# Mutating a minibinder against a Brevundimonas BLUF domain-containing protein

The starting design was a 90-residue helical minibinder, modelled against a BLUF domain-containing protein from Brevundimonas. Nothing was measured in a lab: both the structures and the effects of mutations were computational predictions.

Target sequence: MLYRLIFVSDAVGPTGTTTLSIAQILGVSERNNRRDDLCSAVLFHGGKILQAVEGARADIDRLMRRLSTDPRHCSLRILSDDPIDSRRIKSPMALCAVPAREVSRRLGQRDLTQLSAEEARTLLGACPQSWRVAA

Starting binder: NRRRRRRREQRRLLVLLPILYIRMDAFPVLDEEEIEKLMKEAEELIKIVEEFLRENPDDDDDDQEELRRLLHKVKERFNEIERERRRRRR

Helix 1 of the binder made most of the interface. Its V15, L16 and I19 lay against the target helix spanning T19 to L26, while its P18 and I22 reached the target's strands around L95, A97 and W131. Binder R23 and E41 hydrogen-bonded to target T19, and binder D25 to the backbone of target A100. From helix 3, binder L70 rested on target W131.

Each trial mutated the running best, at first the starting design, and was compared with it. Mutations were carried forward only where stated.

## Trial 1: D25→I

Binder D25 sat against target P99 and hydrogen-bonded to the backbone of A100. Adding D25→I was predicted to make binding much weaker. The variant had no reliable pose. An isoleucine side chain cannot accept a hydrogen bond, so the mutation probably removed an anchor.

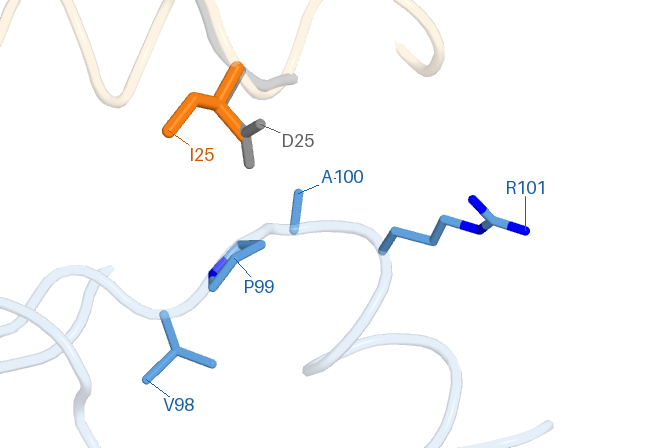
D25→I laid onto the earlier pose near target P99 and A100, with the old side chain gray, the new one orange and target residues blue. Dashes in these pictures mark polar contacts in a single prediction; the discussion ignores those that don't recur across predictions.

## Trial 2: L70→F/K73→Q

In helix 3, binder L70 leaned on target W131, and K73 grazed target Q129 and W131. The variant was predicted to engage the target less strongly than the running best did. F70 still met W131, while Q73 made no lasting contact. The ring may have fitted less well, or the lysine's light touch may have mattered; the two could not be separated.

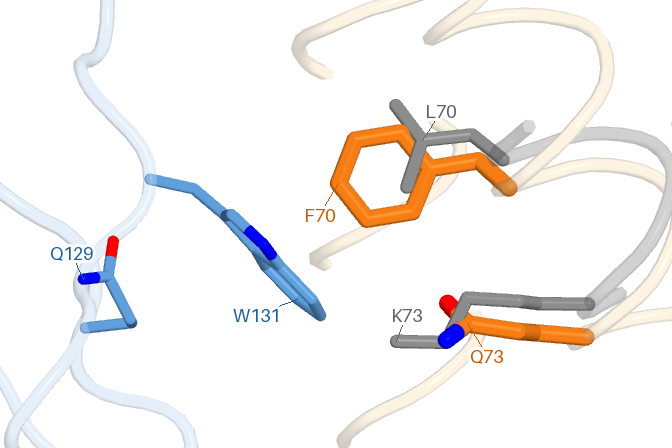
L70→F/K73→Q beside target Q129 and W131.

## Trial 3: I19→V/R69→K

Binder I19 lay against target T19, I22, A23 and L26, whereas R69 in helix 3 had no steady partner. With I19→V/R69→K, predicted affinity rose, and both mutations were carried forward. V19 kept only target T19 and I22, K69 stayed free, and binder R11 now reached target A134. A smaller side chain may have let helix 1 settle better, though neither mutation was tried alone.

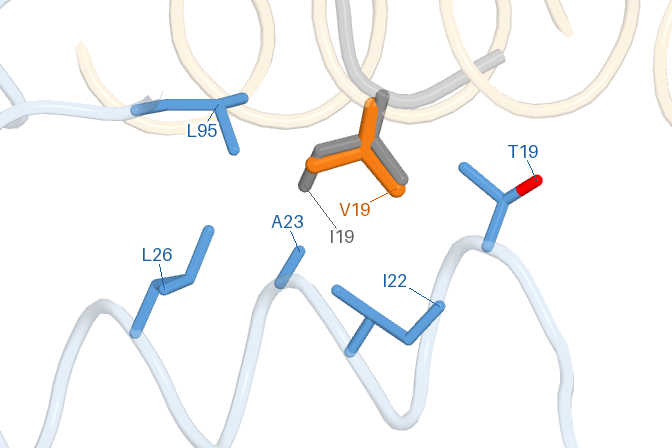
I19→V among target T19, I22, A23, L26 and L95.

## Trial 4: D25→W

Binder D25 still held its hydrogen bond to the backbone of target A100. Modelled against the target, variant D25→W showed a large loss in affinity. W25 rested on target P99 without that bond. Binder V19 gained target A23 and binder Y21 gained target W131, while binder R11 lost A134. With both isoleucine and tryptophan faring badly, hydrophobic bulk seemed a poor substitute for a small hydrogen-bond acceptor.

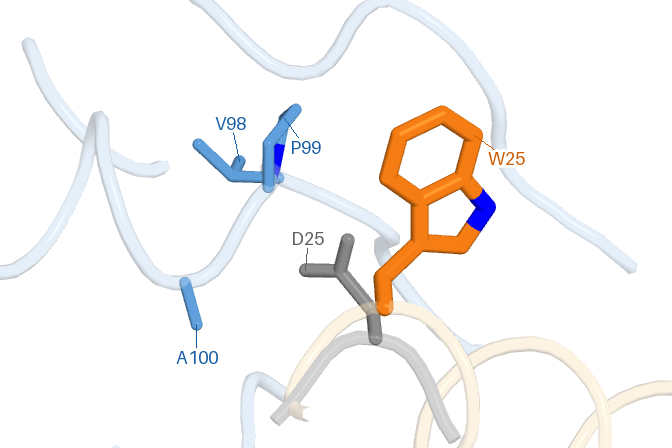
D25→W beside target V98, P99 and A100.

## Trial 5: R23→E

Binder R23 hydrogen-bonded to target T19 and the backbone of T17, and lay along target T18, T19 and I22. R23→E was predicted to be highly detrimental to binding. No dependable pose emerged. Glutamate is shorter and cannot donate to a backbone carbonyl, and its charge might also have repelled binder E41, which bound the same threonine.

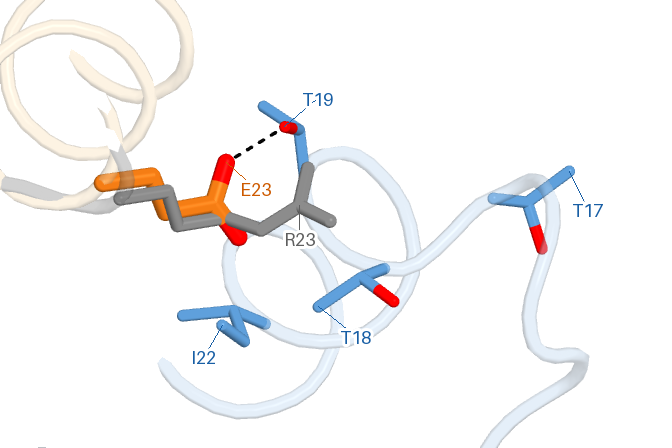
R23→E beside target T17, T18, T19 and I22.

## Trial 6: R11→M/R12→L

Early in helix 1, binder R11 touched target A134, and R12 brushed target L20. Adding R11→M/R12→L was expected to weaken binding greatly. M11 kept A134, L12 had no stable contact, and the binder shifted on the target. The arginines may have helped orient the helix, but these slight contacts did not explain so large an effect.

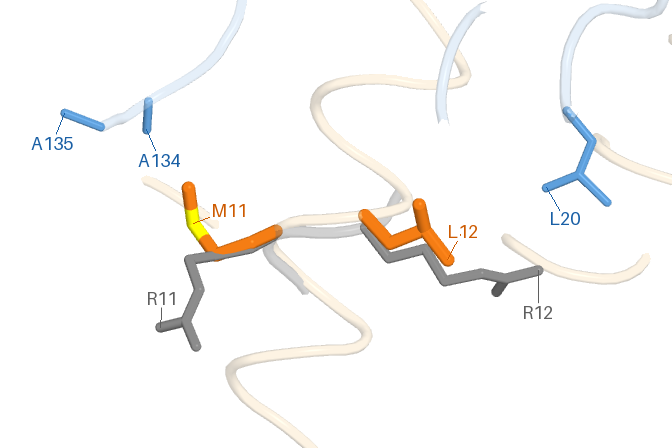
R11→M/R12→L near target L20, A134 and A135.

## Trial 7: V29→F

Binder V29, at the far end of helix 1, had no steady contact with the target. The V29→F variant was predicted to engage the target more strongly than the running best did, and was carried forward. F29 settled against target A100, R101 and S104. The ring apparently bridged a gap that valine could not, extending the interface beside the D25 hydrogen bond.

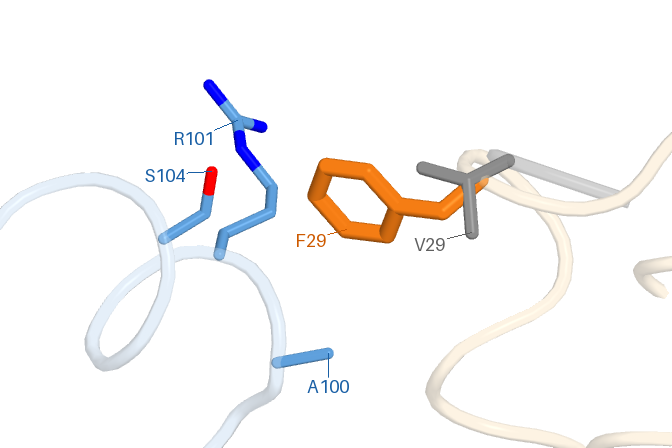
V29→F beside target A100, R101 and S104.

## Trial 8: P18→R

Binder P18, in helix 1, sat on target W131. With P18→R, computed affinity fell. R18 still touched W131, so the contacts alone gave no explanation. Proline's compact ring may have suited the flat indole better than a long, charged chain, or helped shape the helix.

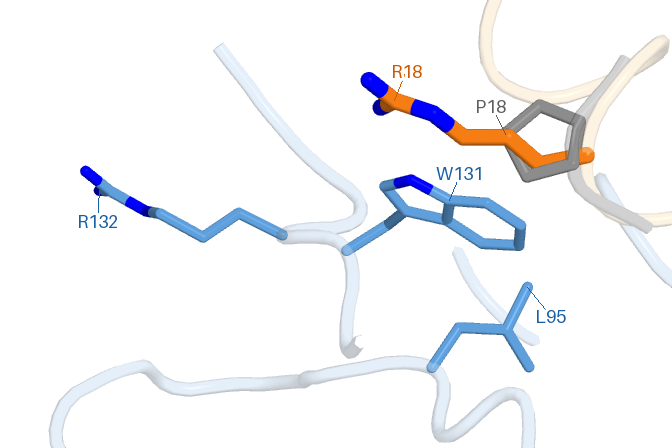
P18→R near target L95, W131 and R132.

## Trial 9: A26→W/L70→V

Binder A26, in helix 1, only skimmed target A100, and L70 lay on target W131. Variant A26→W/L70→V gave a large predicted loss in affinity. It could not be placed on the target with confidence. Tryptophan may have been too big for the space near A100, and valine may have been too short to cover W131; either could have been responsible.

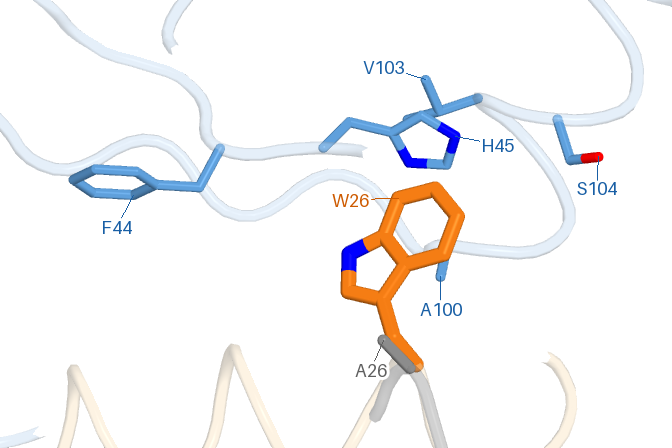
A26→W laid onto the earlier pose, near target F44, H45, A100, V103 and S104.

## Trial 10: L20→I/K37→D

Binder L20 lightly touched target T19, while K37 in helix 2 made no regular contact. L20→I/K37→D was predicted to be strongly detrimental to binding. I20 pressed on target T19, D37 remained free, and binder F29 lost target R101. Both new residues favor helices less than the old ones, and D37 put a negative charge one turn from binder E41. Either might have disturbed the binder's own structure.

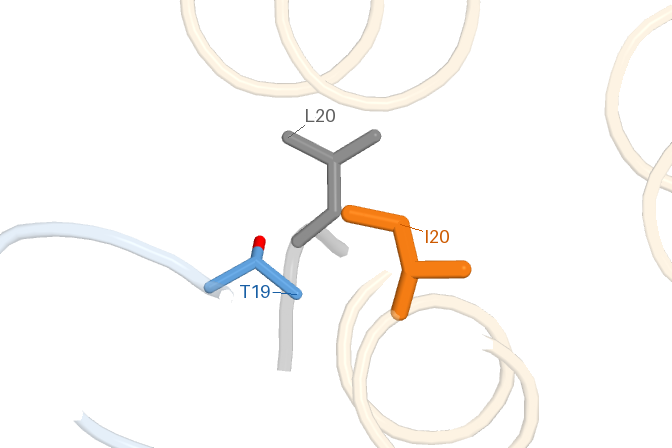
L20→I beside target T19.

## Trial 11: E41→D

From helix 2, binder E41 lay against target T18 and hydrogen-bonded to both the side chain and backbone of T19. Adding E41→D should, by prediction, make binding far weaker. D41 only grazed T19, and the hydrogen bonds were gone. Aspartate keeps the charge but is a methylene shorter, so reach appeared to be what mattered.

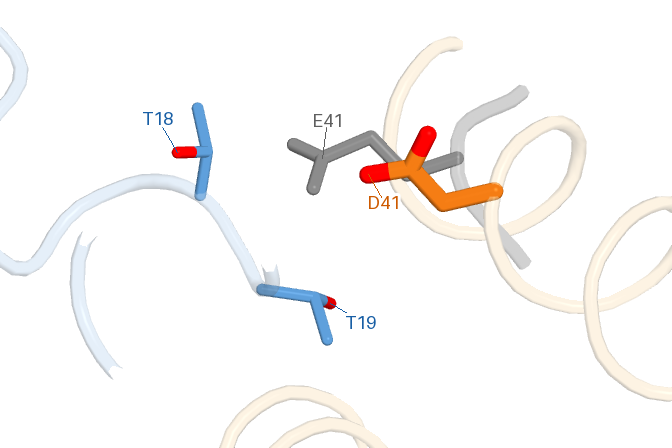
E41→D beside target T18 and T19.

## Trial 12: P18→R/I22→V

Binder P18 rested on target W131, and binder I22 covered target L95, A97 and W131. In the model, this variant engaged the target less strongly than the running best did. R18 kept W131, but V22 retained only L95. Binder V19 gained target A23, and binder F29 lost target R101. Valine covered less of the strands, but P18→R alone had already brought a similar setback, so no separate cost could be assigned to I22→V.

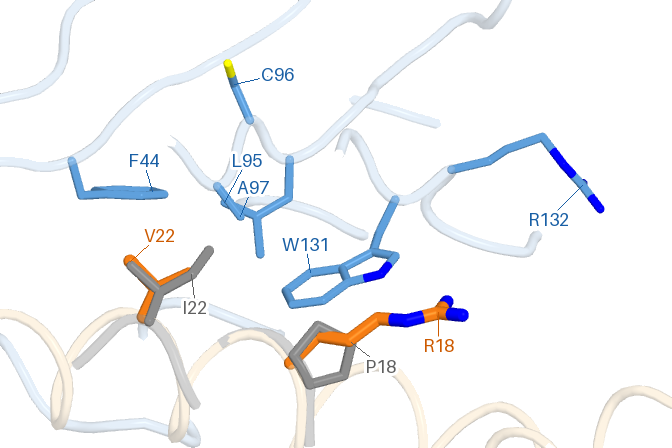
P18→R/I22→V near target L95, A97 and W131.

## Trial 13: P28→E

Binder P28, late in helix 1, had no consistent target contact. With P28→E, affinity was expected to hold about steady, and the running best stayed unchanged. E28 lay against target R101 and formed a salt bridge with it. At the edge of an interface, such a pair may do little more than replace interactions with water.

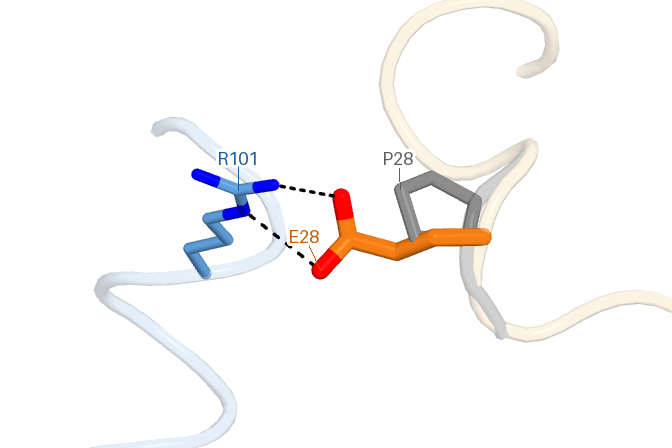
P28→E beside target R101.

## Trial 14: N79→G

Binder N79, in helix 3, lay away from the target. Variant N79→G showed essentially no change in computed affinity. G79 made no contact either, which probably explained the indifference, although glycine generally makes helices less stable.

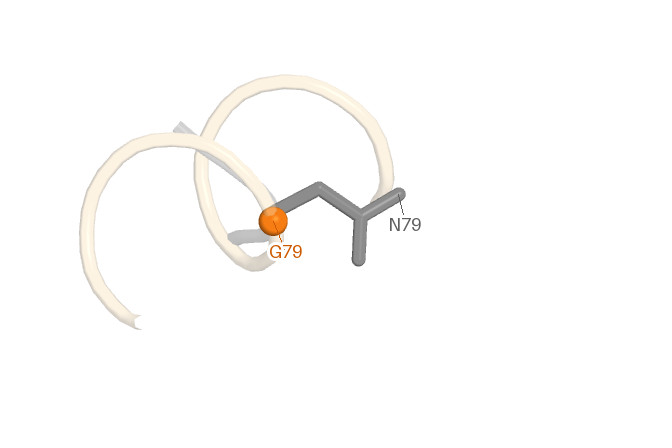
N79→G, with no target residue close enough to draw.

## Trial 15: R90→Q

R90, the binder's C-terminal residue, sat in a loop clear of the target. R90→Q was predicted to be roughly neutral for binding. Q90 was equally detached, suggesting that this charge contributed little.

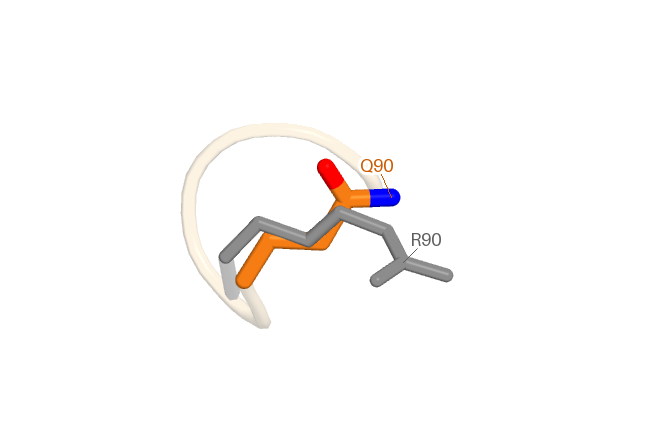
R90→Q, with no target residue within drawing range.

## Trial 16: V15→L/K47→R

Binder V15 touched target A23, and K47 in helix 2 had no steady partner. Adding V15→L/K47→R was predicted to leave binding much the same, and the pair was not kept. L15 reached target L26 and V133 as well as A23, while R47 stayed off the target. The wider contact brought no evident gain, perhaps because valine already covered the useful surface.

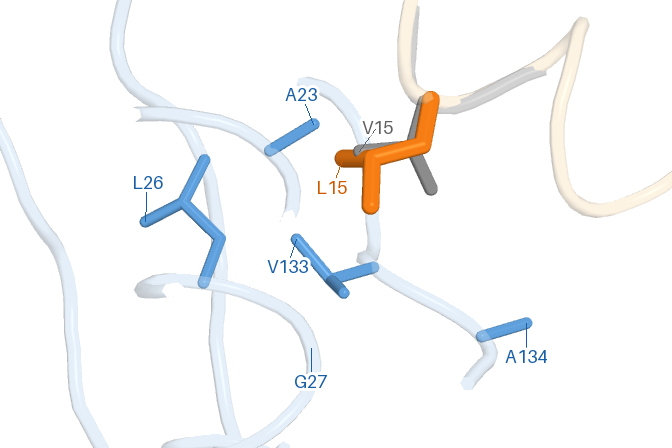
V15→L near target A23, L26 and V133.

## The best design and what the target wants

The best design carried I19→V/V29→F/R69→K. It was predicted to bind far better than the starting design, and its interface was modelled with confidence.

Final binder: NRRRRRRREQRRLLVLLPVLYIRMDAFPFLDEEEIEKLMKEAEELIKIVEEFLRENPDDDDDDQEELRKLLHKVKERFNEIERERRRRRR

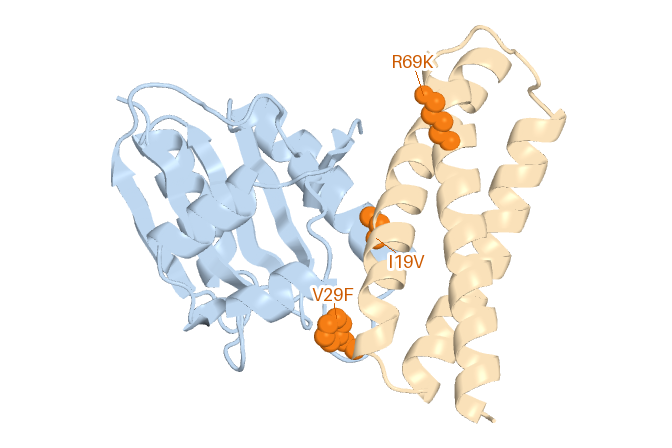
The final complex, with the target pale blue, the binder pale orange and side chains that differ from the start as orange spheres.

The predictions favored a hydrophobic face on helix 1 with polar anchors alongside. Binder R23, a long hydrogen-bond donor, and E41, an acid with enough reach, held target T18 and T19. Binder D25 supplied an acceptor for the backbone of target A100. Single mutations at each of these positions brought large predicted losses.

On the hydrophobic face, binder V15, L16 and V19 met the target helix from T19 to A23, with leucine apparently tolerated at 15. Binder P18, I22 and L70 covered target W131, and I22 also reached L95 and A97. The one gain traceable to a single mutation came from an aromatic ring at binder position 29, against target A100, R101 and S104.

The predictions argued against hydrophobic replacements for binder D25, a reversed charge at 23, a shorter acid at 41 and arginine at 18. The pairs R11→M/R12→L, L20→I/K37→D, A26→W/L70→V and L70→F/K73→Q were also disfavored, without a single culprit being identified. An added salt bridge to target R101 and mutations at the remote binder positions 79 and 90 made little predicted difference.